The target is a SiaC family regulatory phosphoprotein domain-containing protein from Pseudomonadota: MTDIYIPATSDTPEINFKFSSNTLSMSGEAYPENGVEFFRPILRQLQSHLTSLNGDAIEFNFQLTYFNSVSTKIFFSMFELLNEYAKAHPNCVLLNWHHDEDDDTILELGQDIQEDFTWIDFNAVVLA

The starting binder is a 93-residue minibinder: QEKPEFDYDEFEEMKEEYEEAKEALEEAISSSSSSSSSSSSSSLLKVYFQIQIFIFDLSFDLIEELASNGELSSEEAKEAAQEVIEELRQLLQ

Here is the predicted structure of the unmutated complex.
């Protein structure tokens, strides 16, 4: 499975999905004009990668500081895939949810994800 | 006329076509689940297709929103919607 690296632009995040080491990260800001078009190939490759795995541990680093509603809905789909993997392979998905100390909205979203996707190991990290 | 109704009539027809294709895929997923045992690979396949349907819904909703905002022309919106419908139909095959 080929790693994905997409450099950040003014309205799209950096995507660094190292499938070779099962270390995935998104950082920056996500409000692409066509968010479905931006994220669809990334979701397809993530799903394909998860299907190929056999209980290998995955670490996901969520490091976004701003994102729009379409991106949020897509993030829920992404975590639903990870949660299904974690259901079949308990304790194999760690989500490091980074949030600014002053940004209650991002923290609340992370708490919603933790509540909805109970098989994922959740770790809230304050951005310094 | 220059299609003052295209935003309503044309897109509504495409939305109906999309919903028909989506129902066919949902029925195929349900039928596949019934014939498969409740194994982990069956559960993964079901979640994968449900997520694909959700992504197709998002695509169609986004196209509609961008067209209503004027960020897509009527022709761009029609092409994008047709592509979503075609991708959905390819999953049926």

The site lies on target helices, where hydrophobic residues such as Val36, Leu43, Leu50 and Leu81 sit among basic Arg40, Arg44 and Lys73 and acidic Glu80 and Glu84. All structures and outcomes here come from computation rather than measurement. Each design makes substitutions in the parent sequence, meaning the best binder so far.

What follows from Ile55Ala in binder helix 2, given that the starting binder has no reliable placement from which to read contacts?

Result: A predicted loss. The placement remains uncertain, so contacts cannot explain the cost of this smaller side chain.

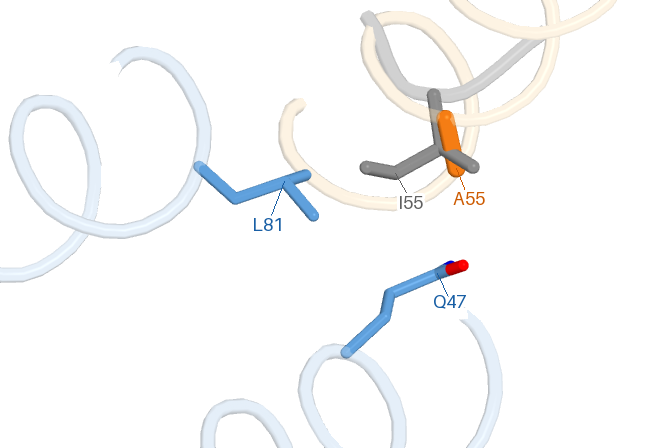
Ile55Ala near target Gln47 and Leu81, with the old side chain gray, the new one orange and target residues blue. Here and below, any dashes link polar atoms that lie close in one sampled model; some don't hold up in repeat predictions, and the text doesn't count them.

How do Ser43Lys, Val47Lys, Ile51His and Leu62Val fare together, at helix 2 positions whose contacts are likewise unknown?

Result: They bring a predicted loss. Two hydrophobic side chains become polar, but without a dependable model of the complex the cause stays open.

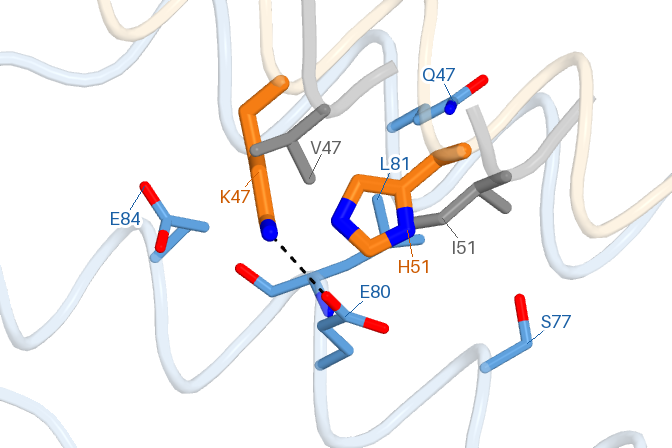
Ile51His and Val47Lys with target Gln47, Ser77, Glu80, Leu81 and Glu84.

What about Leu45Lys and Leu62Ala, which replace two helix 2 leucines with no established partners?

Result: A predicted gain, and this becomes the parent sequence. The binder now adopts a defined position, although Lys45 only grazes target Gln47 and Ala62 makes no lasting contact. Removing hydrophobic surface outside the main interface may discourage competing arrangements, but neither substitution can be credited alone.

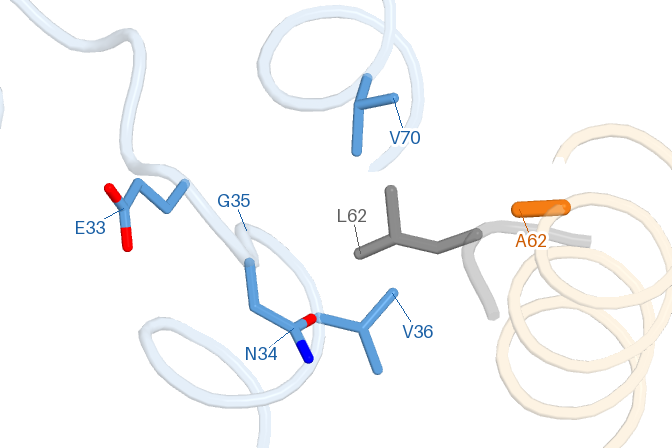
Leu62Ala with target Glu33, Asn34, Gly35, Val36 and Val70.

In helix 2, Gln52 hydrogen-bonds to target Arg40 and Leu58 rests against target Lys73. What do Gln52Tyr and Leu58Pro do?

Result: The predicted loss is large, and the binder has no clear placement. Proline lacks a backbone amide hydrogen and may disrupt the helix, though the bulky tyrosine could also contribute.

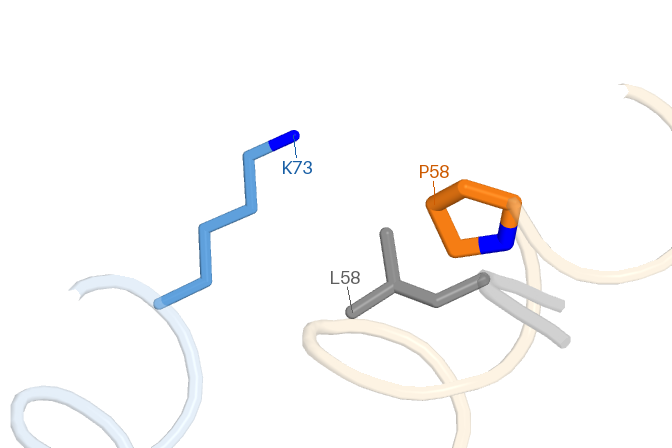
Leu58Pro beside target Lys73.

Binder Phe54, Ile55 and Phe56 touch target Lys73, Val36 and Arg40, respectively, while Glu87 in binder helix 3 forms a salt bridge with that arginine. What happens with Phe54Tyr, Ile55Val, Phe56Arg and Glu87Gln?

Result: A large predicted loss, leaving no reliable complex. Removing an acid and adding a positive charge near target Arg40 is a plausible cause, though the four effects cannot be separated.

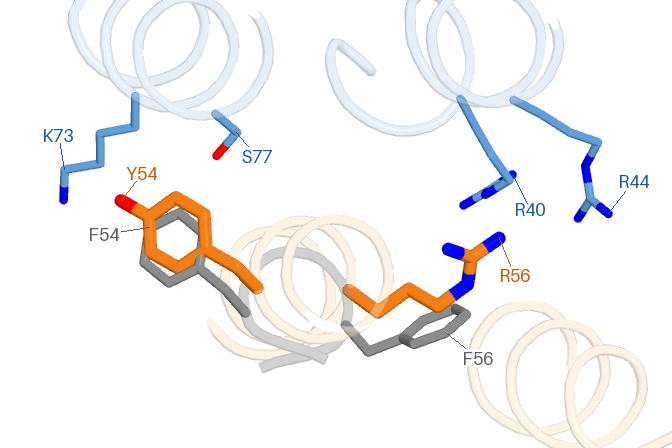
Phe56Arg and Phe54Tyr with target Arg40, Arg44, Lys73 and Ser77.

Along helix 2, Ser41 brushes target Thr51 and Ser43 hydrogen-bonds to target Glu84. Tyr48 lies against target Leu43, Arg44, Gln47 and Leu81, and Ile51 against target Ser77, Glu80 and Leu81. How does a design with Ser41Ala, Ser43Lys, Tyr48Phe and Ile51Asp compare?

Result: It shows a predicted loss, and its placement is uncertain. Asp51 is a likely contributor, since it puts a negative charge beside a leucine and a glutamate of the target.

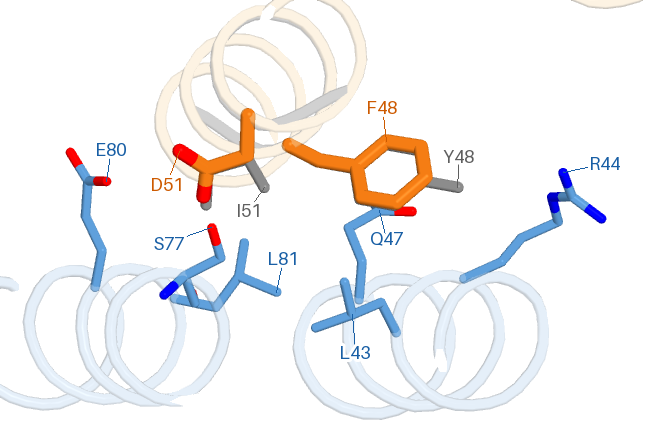
Tyr48Phe and Ile51Asp with target Leu43, Arg44, Gln47, Ser77, Glu80 and Leu81.

Leu44 in helix 2 nestles among target Leu50, Thr51, Leu81 and Glu84. What is the effect of Leu44Tyr?

Result: This substitution alone causes a large predicted loss, with no dependable placement. The space that accommodates leucine probably cannot accept a longer, rigid ring with a polar tip.

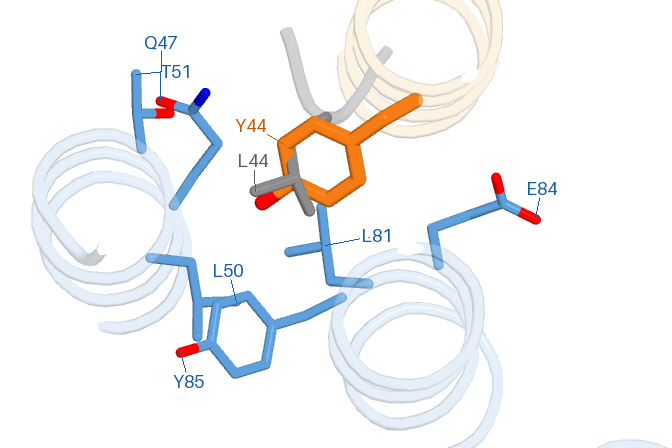
Leu44Tyr among target Gln47, Leu50, Thr51, Leu81, Glu84 and Tyr85.

Leu66, farther along helix 2, has no consistent partner on the target. What does Leu66Arg change?

Result: The prediction is essentially unchanged, and the parent sequence stays. Arg66 also finds no regular partner, suggesting that this position lies outside the interface.

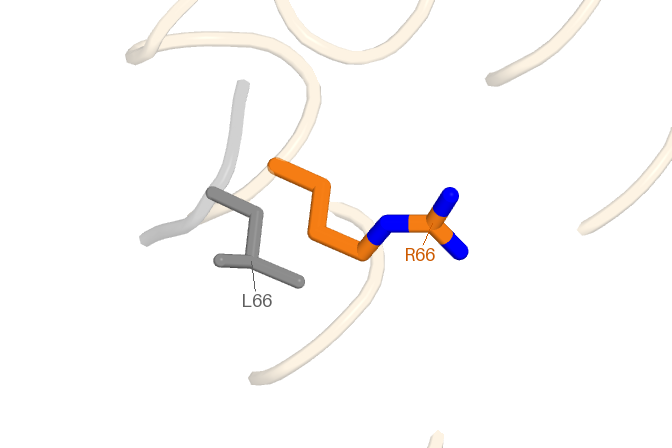
Leu66Arg, with no target residue near enough to draw.

Binder Val47 touches target Glu80 and Glu84, Tyr48 meets target Leu43, Arg44, Gln47 and Leu81, and Gln52 hydrogen-bonds to target Arg40. Glu83 in helix 3 has no lasting contact. What comes of Val47Lys, Tyr48Phe, Gln52Met and Glu83Ser?

Result: A predicted gain, and all four enter the parent sequence. Lys47 keeps both neighbors and adds a salt bridge to target Glu80. Phe48 lies against target Arg44, Gln47 and Leu81, Met52 leans on target Arg40, and Ser83 remains unengaged. Elsewhere, Ile55 shifts from target Val36 to Arg40, and Glu87 gains a salt bridge to target Arg44. The added charge pairs may explain the gain, but no substitution is isolated.

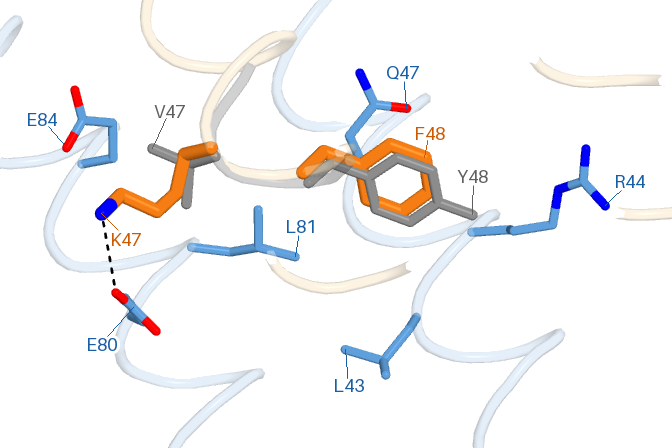
Tyr48Phe and Val47Lys with target Leu43, Arg44, Gln47, Glu80, Leu81 and Glu84.

Binder Ser41 makes only glancing contact with target Thr51. How does Ser41Ala fare alone?

Result: There is no appreciable predicted change, so serine stays. Ala41 has no persistent contact, while binder Leu44 picks up target Tyr85. The serine hydroxyl appears to contribute little.

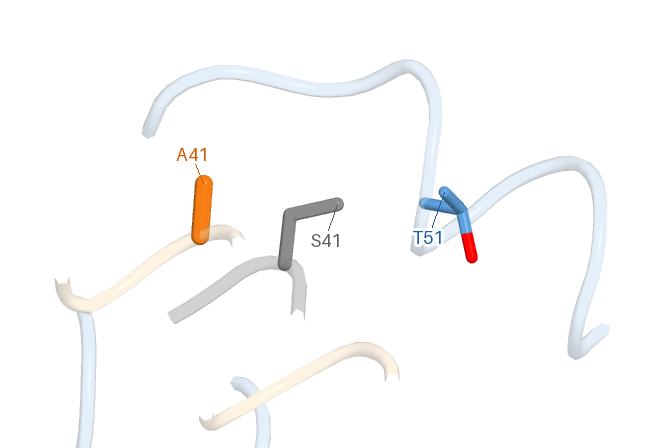
Ser41Ala beside target Thr51.

Binder Lys47 pairs with target Glu80 and touches Glu84, while Phe48 covers target Arg44, Gln47 and Leu81. What do Lys47Arg and Phe48Glu yield?

Result: The pair gives a predicted loss. Arg47 bridges to target Glu84 instead, and Glu48 hydrogen-bonds to target Gln47. Among other shifts, binder Ser43 loses its bond to target Glu84 and Leu44 leaves target Leu50. The new polar contacts probably fail to replace the ring's packing, although the arginine may share responsibility.

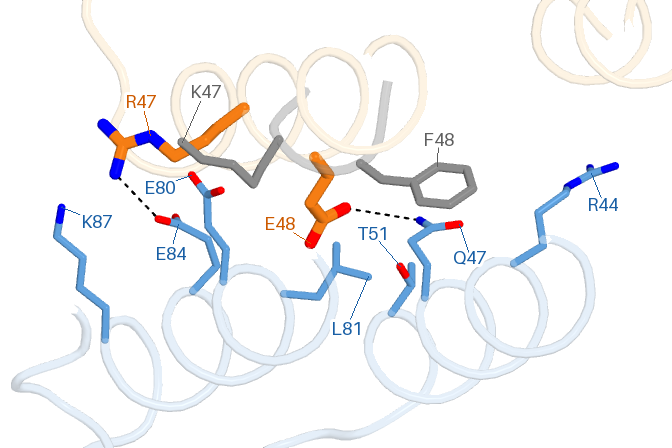
Phe48Glu and Lys47Arg with target Arg44, Gln47, Glu80, Leu81 and Glu84.

Binder Ile55 now sits against target Arg40 and Leu43. Does Ile55Leu make a difference?

Result: The prediction is about level, and isoleucine is retained. Leu55 skims target Val36, Leu43 and Ile74, while binder Ile51 loses contact with target Glu80. The position seems to tolerate another hydrophobic shape of the same size.

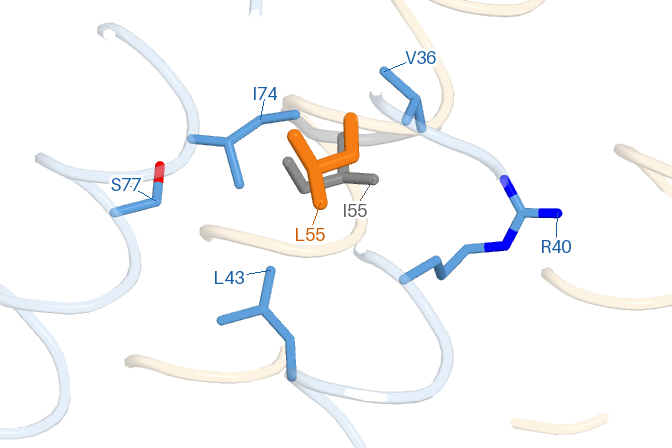
Ile55Leu with target Val36, Arg40, Leu43, Ile74 and Ser77.

Binder Leu44 contacts target Leu50 and Glu84, Lys47 pairs with target Glu80, Phe56 lies on target Arg40, and Leu58 grazes target Val36 and Lys73. What follows from Leu44Thr, Lys47Ile, Phe56Gln and Leu58Met?

Result: A large predicted loss follows, with no trustworthy placement. Shrinking Leu44 and removing the charge of Lys47 could weaken neighboring anchors, though the other substitutions may matter too.

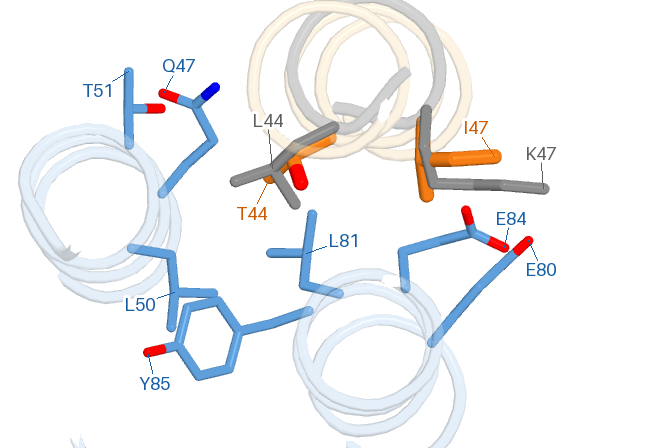
Leu44Thr and Lys47Ile with target Leu50, Thr51, Glu80, Leu81 and Glu84.

Binder Leu58 lightly contacts target Val36 and Lys73, and Glu87 forms salt bridges with target Arg40 and Arg44. How do Leu58Ile and Glu87Phe compare with the parent sequence?

Result: They produce a large predicted loss and an uncertain complex. Phenylalanine cannot make either salt bridge, which seems a likelier cause than the conservative change at position 58.

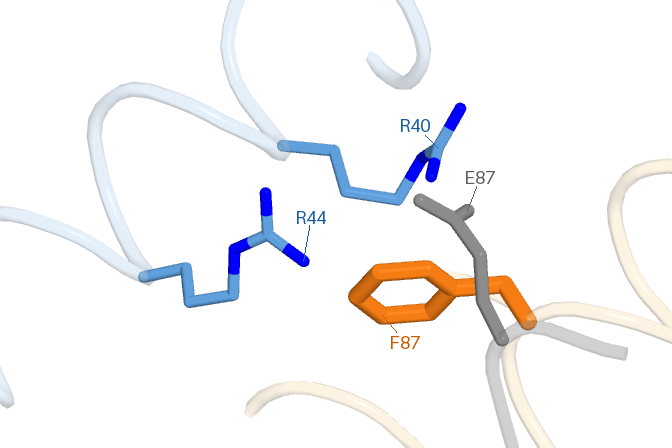
Glu87Phe with target Arg40 and Arg44.

The ring of Phe56 in helix 2 rests against target Arg40. What happens with Phe56Glu?

Result: A large predicted gain makes this the parent sequence. Glu56 forms a salt bridge with target Arg40, while binder Met52 and Ile55 leave that arginine for target Leu43 and Val36, respectively. An acid probably suits the arginine better than a ring does, and lets the nearby hydrophobic side chains settle on hydrophobic partners.

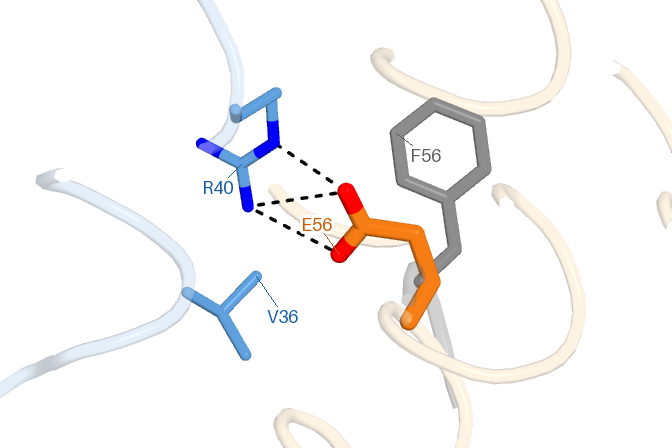
Phe56Glu with target Val36 and Arg40.

Binder Ser43 hydrogen-bonds to target Glu84, Glu56 pairs with target Arg40, Leu58 touches target Lys73, and Glu87 bridges target Arg40 and Arg44. What do Ser43Gly, Glu56Arg, Leu58Phe and Glu87Arg do?

Result: The design suffers a large predicted loss and cannot be placed reliably. Two charge reversals facing the target's arginines likely turn attraction into repulsion, and glycine may also loosen the helix.

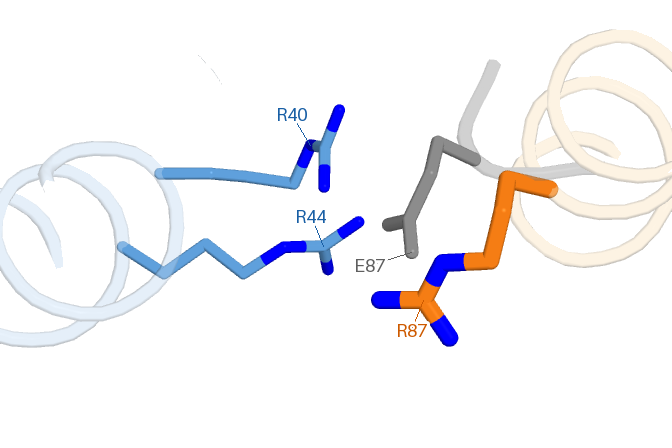
Glu87Arg with target Arg40 and Arg44.

The best design, a large predicted gain over the start with a confidently modelled interface, carries Leu45Lys, Val47Lys, Tyr48Phe, Gln52Met, Phe56Glu, Leu62Ala and Glu83Ser: QEKPEFDYDEFEEMKEEYEEAKEALEEAISSSSSSSSSSSSSSLKKKFFQIMIFIEDLSFDAIEELASNGELSSEEAKEAAQSVIEELRQLLQ

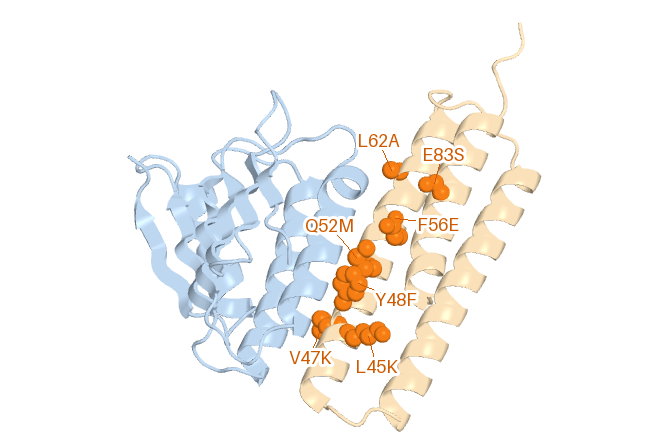
The final complex, with the target pale blue, the binder pale orange and side chains that differ from the start as orange spheres.

The predictions favor a hydrophobic stripe along binder helix 2, bordered by complementary charges. Leu44, Phe48 and Ile51 gather around target Leu81, Met52 and Ile55 meet target Leu43 and Val36, and Phe54 and Leu58 lie against target Lys73. Acids are favored at binder positions 56 and 87, facing the target's Arg40 and Arg44 patch, with the clearest evidence for Glu56. At the target's acidic patch, binder Lys47 pairs with target Glu80 and Ser43 hydrogen-bonds to target Glu84.

The predictions disfavor tyrosine at binder position 44 and, in the starting sequence, alanine at 55. With less certainty, because these substitutions come in groups, they also disfavor acids at 48 or 51, proline at 58, arginine at 56 and removal of the acid at 87.